Editing a nanobody against an acylphosphatase

A glutamate on a helix, its negative charge met by hydrogen bonds from a nanobody loop, marks this site on an acylphosphatase from Candidatus Beckwithbacteria bacterium. All structures and binding effects described here come from computation, not experiment.

Target sequence: MKKHLNITITGRVQGVGFRFFVKSLATKFNLSGFVKNQINGSVYLEIEGDTPNIEEFLVKIKQGPRNAKVQDFKIEEVKIKNFASFEILR

Starting nanobody: EVQLVESGGGLVQAGGSLRLSCAASGSLSGLILMGWYRQAPGKQRVVVASISSGGITGYSNSVKGRFTISRDNAKNTVYLQMNSLKPEDTAVYYCWLQSLDSSEYWGQGTQVTVSS

Predicted complex (target, then binder):
């Protein structure tokens, strides 16, 4: 079953390769959507894909890349938007 | 409405083991992720281990190989088996659960103290 999640991640998550880490995982698990840094220092992403792939993605991004420290991790399920690919946005 | 009750904390000597339990009750529809955070004195709360509703696990590097997270779906309970404990594992351990409706729930915390 396909889902769309909006995810906000706070902590030491900018300047540590987090967006590339997210894109790498999204590609590996066949998820579409986007990731961007927010002005307040958080990372925001939206992902779409099959539930098992999303679960594996969530476990991995919860850990973050080597130099990141994930503190808050907010998820919201919303309606499918039918993204064609996964992109890093500015 | 979700309620989380942790148990199993305490004082243990270095090299010892403890098992934490977290029982979840209430409206659990949409549950996607459960896990454990810890907060050491004077430090920020950080993730220790997580488990998805489908059973996929993840661990922080500092506990990998020593801690094991598991769940009992029938009882809606998550466990953290902590082996080979070190003084640096001393912290308040919080059970945590994430639902797909944006809801995030936290337990009250259980103290784990590892003496040298």
């Amino acid at each position: 079953m396909k889902k769309h999640l909006n995810i906000t991640i706070t902590g030491r998550v900018q300047g540590v390769g987090f967006r590339f880490f997210v894109k790498s995982l999204a590609t590996k698990f066949n998820l579409s959507g986007f990731v961007k840094n927010q002005i307040n220092g958080s990372v925001y992403l939206e992902i779409e894909g099959d539930t098992p792939n999303i679960e594996e993605f969530l476990v991995k991004i919860k850990q973050g890349p080597r130099n990141a420290k994930v503190q808050d991790f907010k998820i919201e399920e919303v309606k499918i938007k039918n993204f064609a690919s996964f992109e890093i946005l500015r | 409405e979700v309620q989380l009750v942790e148990s199993g904390g305490g004082l243990v000597q270095a090299g010892g083991s403890l098992r934490l339990s977290c029982a979840a009750s209430g409206s659990l529809s949409g549950l996607i992720l459960m896990g454990w955070y810890r907060q050491a004195p004077g430090k920020q709360r950080v993730v220790v281990a997580s488990i998805s509703s489908g059973g996929i696990t993840g661990y922080s590097n500092s506990v990998k190989g020593r801690f094991t997270i598991s769940r009992d779906n029938a009882k809606n309970t998550v466990y953290l088996q902590m082996n080979s404990l070190k003084p640096e594992d001393t912290a308040v351990y919080y059970c945590w659960l994430q639902s797909l409706d944006s809801s995030e729930y936290w337990g009250q915390g259980t103290q784990v103290t590892v003496s040298s």

Numbering runs sequentially along each chain, not by an antibody scheme. The glutamate is target E55, which the binder's CDR2 loop meets with S52, S53 and G54. Binder I32 in CDR1 lies against target E55 and L58, framework Y37 hydrogen-bonds to target K62, and CDR3 runs along the strand bearing target I75. Each step edits the parent, meaning the best design so far, and is compared with it.

1. What happens when CDR2 takes S50F and G54S together? Predicted binding is much weaker, and the parent stays. Binder S50 only grazes target V59, while the backbone of G54 hydrogen-bonds to target E55. The variant cannot be placed reliably on the target. A bulky ring or the loss of glycine's flexibility could disturb the loop, but the pair does not separate these causes.

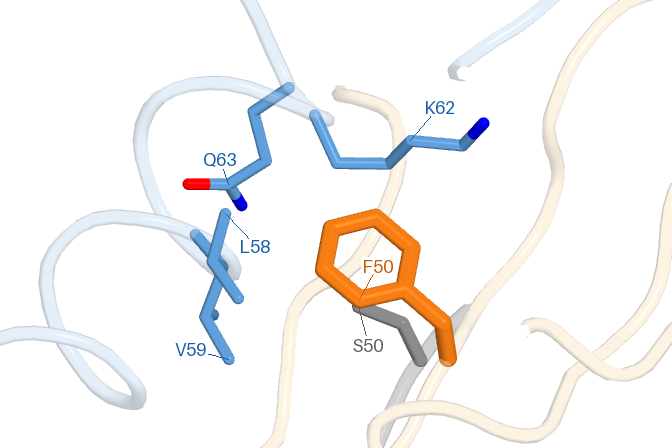
Binder edit S50F near target L58, V59, K62 and Q63, with the old side chain gray, the new one orange and target residues blue. Each close-up shows one of several predicted models, with close polar atoms joined by dashes; the discussion ignores those that don't recur across predictions.

2. How does CDR2 fare with I56R and G58Y? Predicted affinity is far lower, so neither edit is kept. In the parent, I56 rests against target E55, E56 and V59, and G58 skims target V59 and Q63. Arginine might seem suited to the glutamates, but no dependable binding arrangement emerges, and either larger side chain could be responsible.

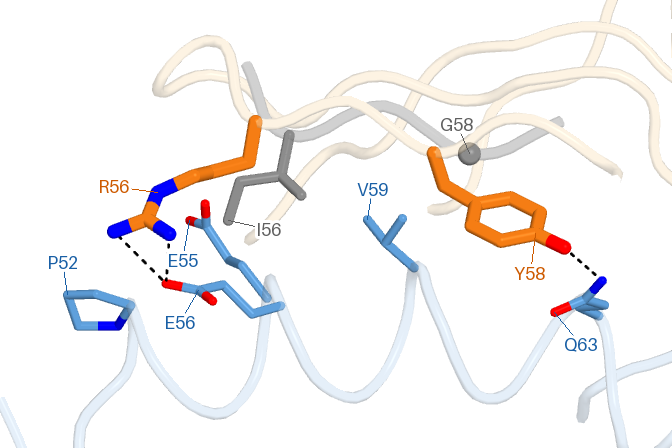
Binder edits I56R and G58Y with target P52, E55, E56, V59 and Q63.

3. What does Y59P do at the end of CDR2? The modelled interface deteriorates, and the edit is dropped. The tyrosine has little contact with target Q63, whereas the proline's backbone hydrogen-bonds to it. However, binder S52 and I56 lose their contacts with target E55, and binder L100 loses its backbone bond to target E77. Proline's rigid backbone may shift the fit, costing more than the new bond returns.

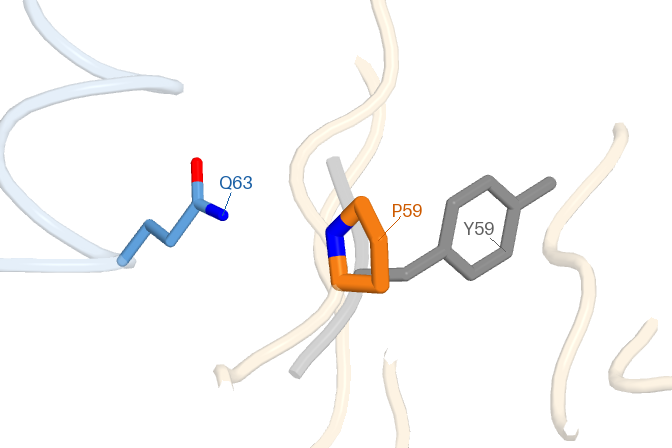
Binder edit Y59P beside target Q63.

4. And if CDR2 takes I56F alone? Predicted binding is stronger, and this design becomes the parent. Phenylalanine keeps the isoleucine's contacts with target E55, E56 and V59 and also reaches target P52. Elsewhere, binder Y37 gains a hydrogen bond to the backbone of target Q71. A flat ring probably suits the nonpolar surface offered by the proline and the carbon stems of the glutamates.

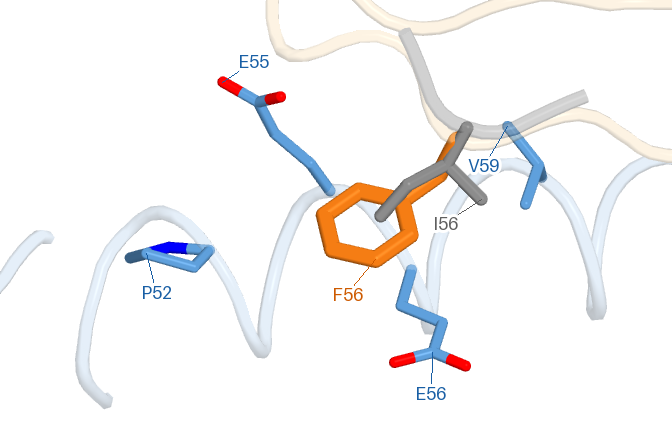
Binder edit I56F with target P52, E55, E56 and V59.

5. What follows from W96Y and S99R in CDR3? The predicted effect is strongly positive, and both edits are carried forward. Locally little changes: Y96 lies against target K62 as the tryptophan did, and R99, like the serine, hardly meets target I75.

The differences appear elsewhere. Binder L33 gains contact with target L58, the backbone of R45 bonds to target Q71, and D101 pairs backbone to backbone with target I75. Binder L100 lets go of target E77, and S102 loses a bond to the backbone of target I75. The nanobody seems to settle differently, though neither edit can be credited alone.

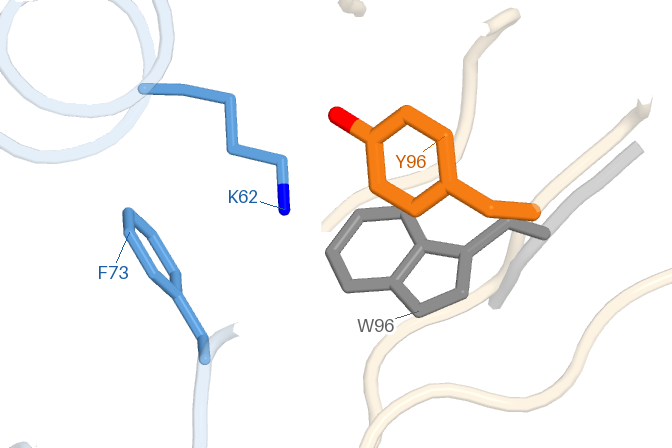
Binder edit W96Y with target K62 and F73.

6. What does F56R bring to CDR2 on its own? Predicted affinity is lower, so F56 stays. Arginine forms a salt bridge with target E56 and touches target V59, and binder S53 gains a hydrogen bond to target E55. But the ring's contact with target P52 disappears, as does that of binder I32 with target E55. An exposed salt bridge competes with water and apparently does not repay the lost packing.

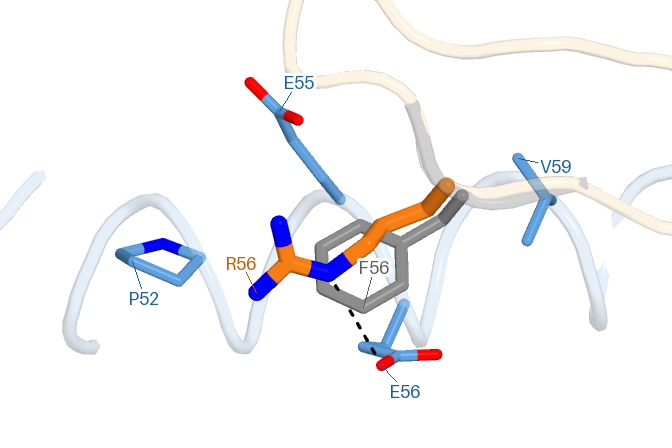
Binder edit F56R with target P52, E55, E56 and V59.

7. How does CDR3 respond to S102D? Predicted binding weakens sharply, and the edit is discarded. The parent's serine pairs its backbone with that of target I75, while the variant has no trustworthy placement. Aspartate would put a negative charge near target E76 and E77, so repulsion may contribute.

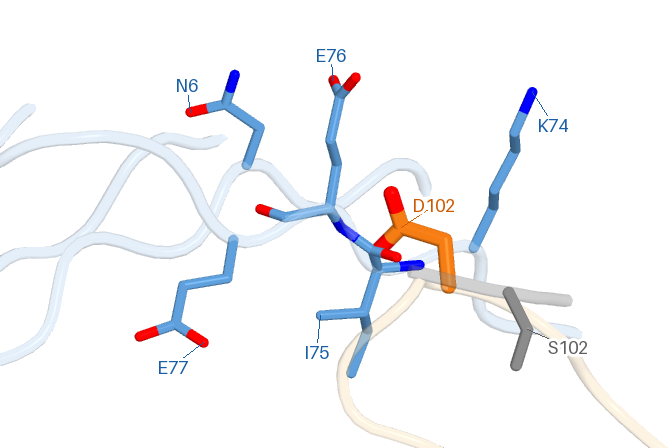
Binder edit S102D overlaid on the parent's pose, with target N6, K74, I75, E76 and E77.

8. What comes of pairing S53D with F56V in CDR2? The predicted effect is strongly negative, leaving the parent unchanged. Binder S53 sits at the fringe of target E55, and F56 covers target P52, E55 and E56. The variant's position is too uncertain to read contacts from. An acid beside a glutamate and a shorter side chain in place of the ring are both plausible liabilities.

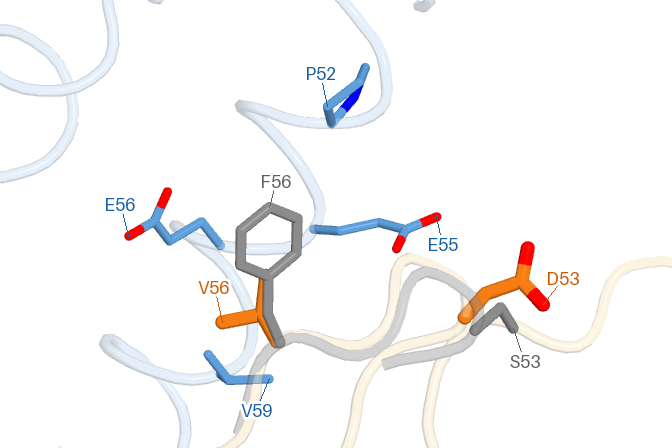
Binder edits F56V and S53D overlaid on the parent's pose, with target P52, E55, E56 and V59.

9. What about G54L by itself in CDR2? Predicted affinity falls a long way, and glycine is retained. Its backbone hydrogen-bonds to target E55, whereas the leucine variant finds no reliable fit. The loop may need a shape that glycine adopts easily, or may lack room for a side chain. Either would also fit step 1.

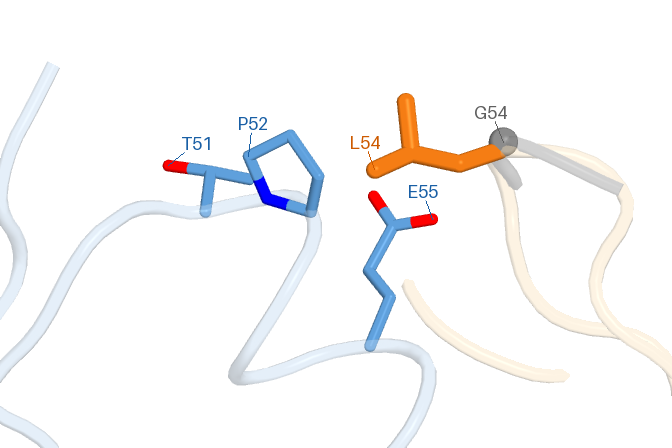
Binder edit G54L overlaid on the parent's pose, with target T51, P52 and E55.

10. What is the effect of Q98W in CDR3? The modelled interface deteriorates greatly, so Q98 remains. Glutamine rests on target I75, and tryptophan extends this to target L58, K62 and F73. Binder L33, V47 and S53 also gain contacts. Yet binder I32 loses target E55, L33 loses target F73, and Y37 loses its bond to the backbone of target Q71. The large ring may displace its neighbors, so touching more of the target need not help.

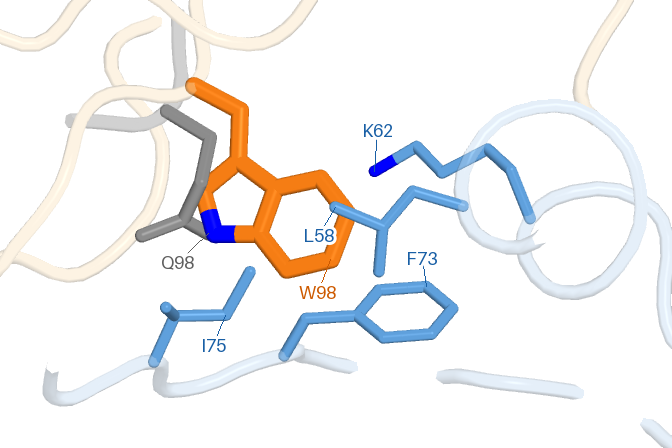
Binder edit Q98W with target L58, K62, F73 and I75.

11. What changes with F56Y in CDR2? Predicted binding is about the same, and the parent keeps phenylalanine. Both rings lie against target P52, E55 and E56. The added hydroxyl makes no new hydrogen bond to the target, suggesting that the ring itself does the work.

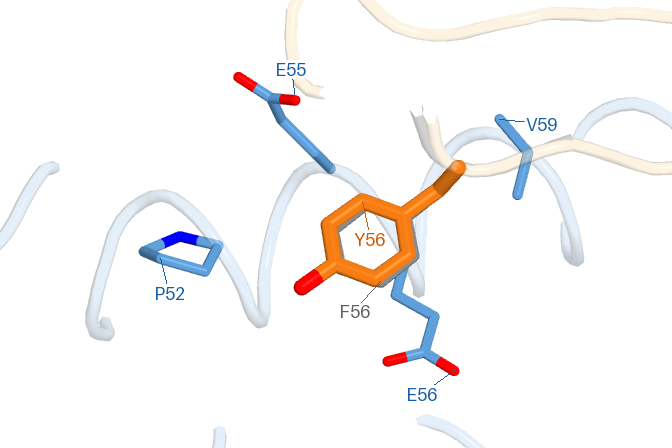
Binder edit F56Y with target P52, E55, E56 and V59.

12. How do I32N in CDR1 and L100E in CDR3 work out together? Predicted affinity is much lower, and both are set aside. In the parent, I32 contacts target E55 and L58, and L100 contacts target L5. No clear arrangement is found for the variant. Each edit makes a hydrophobic contact residue polar, and the new glutamate may also repel target E77, but their shares are unknown.

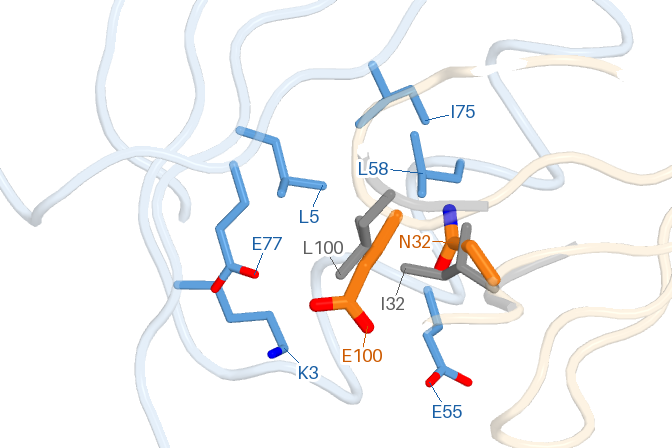
Binder edits L100E and I32N overlaid on the parent's pose, with target K3, L5, E55, L58, I75 and E77.

13. Where does E104S in CDR3 lead? The modelled interface improves, giving a new parent. The glutamate forms a salt bridge with target K62 and bonds to the backbone of target F73, but it also presses against the like charge of target D72. Serine gives these up and hydrogen-bonds to D72 through both side chain and backbone.

Binder Y37 also gains a bond to the backbone of target V70, while V47 reaches target Q63 and Q98 reaches target F73. Replacing repulsion with hydrogen bonds seems to outweigh the lost salt bridge.

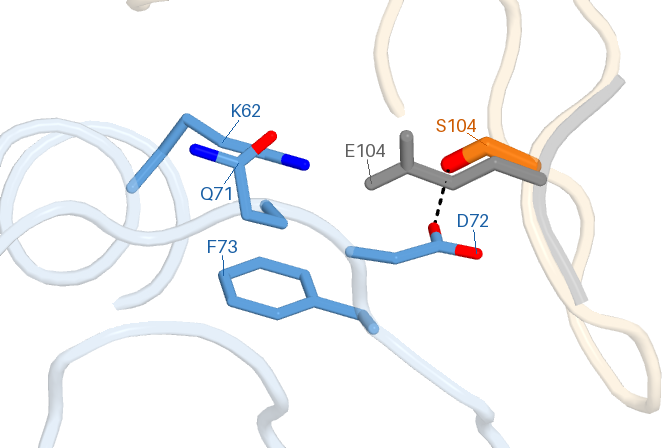
Binder edit E104S with target K62, Q71, D72 and F73.

14. What happens to CDR3 with S102Y? The predicted effect is negative, and serine stays. Its backbone pairing with target I75 is lost, and tyrosine makes no lasting contact with the target, although binder L100 now touches I75. Together with step 7, this suggests that the pairing is best served by a small, neutral side chain.

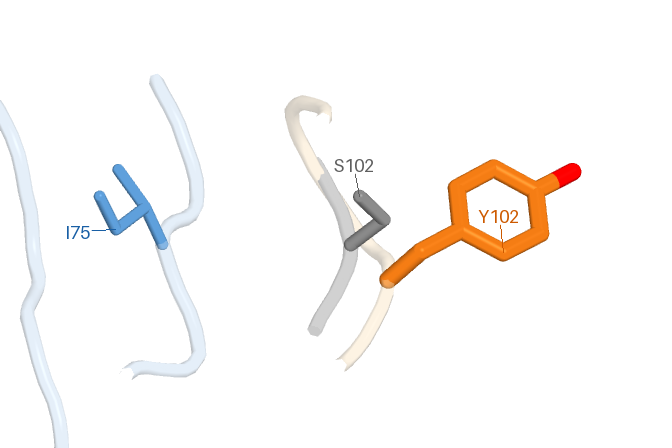
Binder edit S102Y with target I75.

15. How does the design fare with S52D and G54T in CDR2? Predicted binding is far weaker, so the parent stands. Binder S52 and G54 both hydrogen-bond to target E55, and the variant cannot be positioned with any certainty. Aspartate swaps a hydrogen-bond donor for a repelling charge, while threonine adds a branched side chain in place of glycine. Either could be enough.

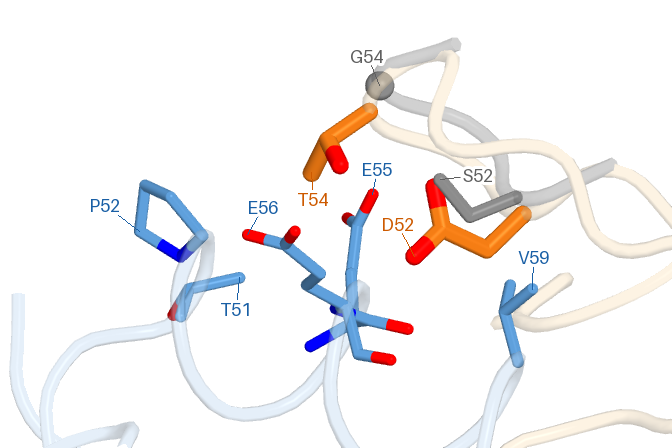
Binder edits S52D and G54T overlaid on the parent's pose, with target T51, P52, E55, E56 and V59.

16. What do S52M and Y59F do in CDR2? Predicted affinity drops steeply, and neither is adopted. The parent's S52 bonds to target E55, while Y59 only brushes target Q63, and the variant's placement is unresolved. Methionine cannot replace the serine hydroxyl, which makes it the likelier cause, though the edits are not tested separately.

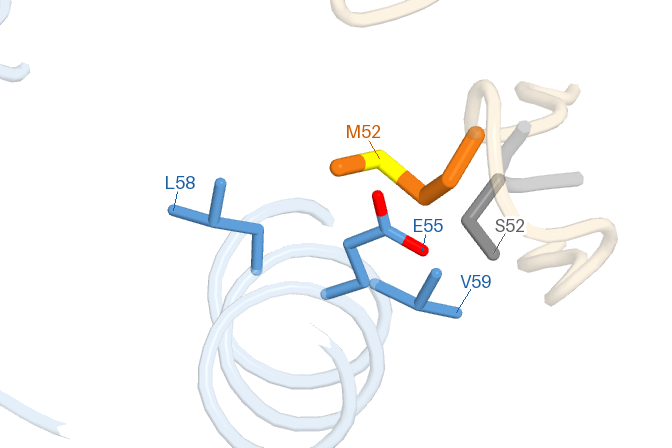
Binder edit S52M with target E55, L58 and V59.

17. What results from R99Y in CDR3? Predicted binding is weaker, so arginine is kept. Neither side chain does more than graze target I75. Binder L100 regains its backbone bond with target E77, but D101 loses its pairing with target I75, I32 loses target L58, and Y37 loses its bond to target V70. Direct contacts at position 99 do not explain this; the residue may act through the loop's shape.

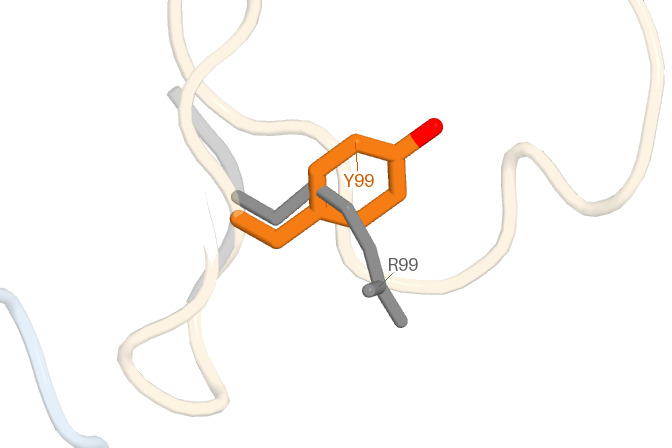
Binder edit R99Y, with no target residue close enough to be drawn.

The best design overall comes from step 13 and carries I56F, W96Y, S99R and E104S. Its predicted binding is much stronger than that of the start, and its interface is modelled with confidence.

Final nanobody: EVQLVESGGGLVQAGGSLRLSCAASGSLSGLILMGWYRQAPGKQRVVVASISSGGFTGYSNSVKGRFTISRDNAKNTVYLQMNSLKPEDTAVYYCYLQRLDSSSYWGQGTQVTVSS

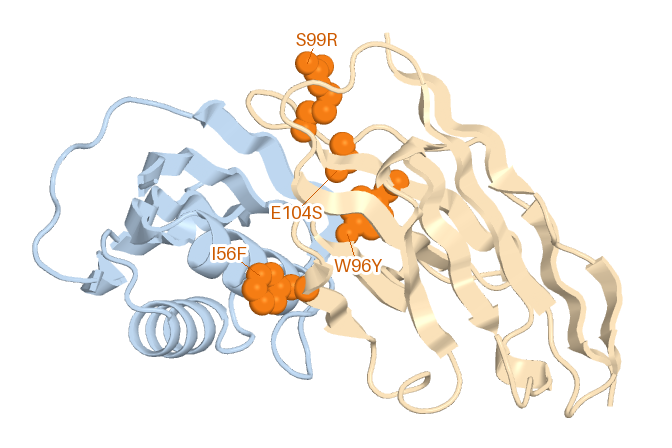
The whole final complex, with the target pale blue, the binder pale orange and side chains that differ from the start shown as orange spheres.

Along the target's helix, the predictions favor serine at binder position 52 and glycine at 54 to hydrogen-bond with target E55, and phenylalanine or tyrosine at 56 to cover target P52. Hydrophobic I32 and L33 of the binder meet target L58, while Y37, V47 and Y96 gather around target K62. Of these five positions, only 32 and 96 are edited, and never alone.

Along the target's strands, the predictions favor glutamine over tryptophan at binder position 98, arginine over tyrosine at 99, and small, neutral serines at 102 and 104. These accompany backbone pairing with target I75, hydrogen bonds to target D72, and contact between binder L100 and target L5.

The predictions argue against acidic side chains near the target's own acids, any of the tested replacements for binder G54, proline at 59, and bulky rings at 98 or 102. They favor preserving the existing packing and backbone bonds over adding a salt bridge or a larger side chain at their expense.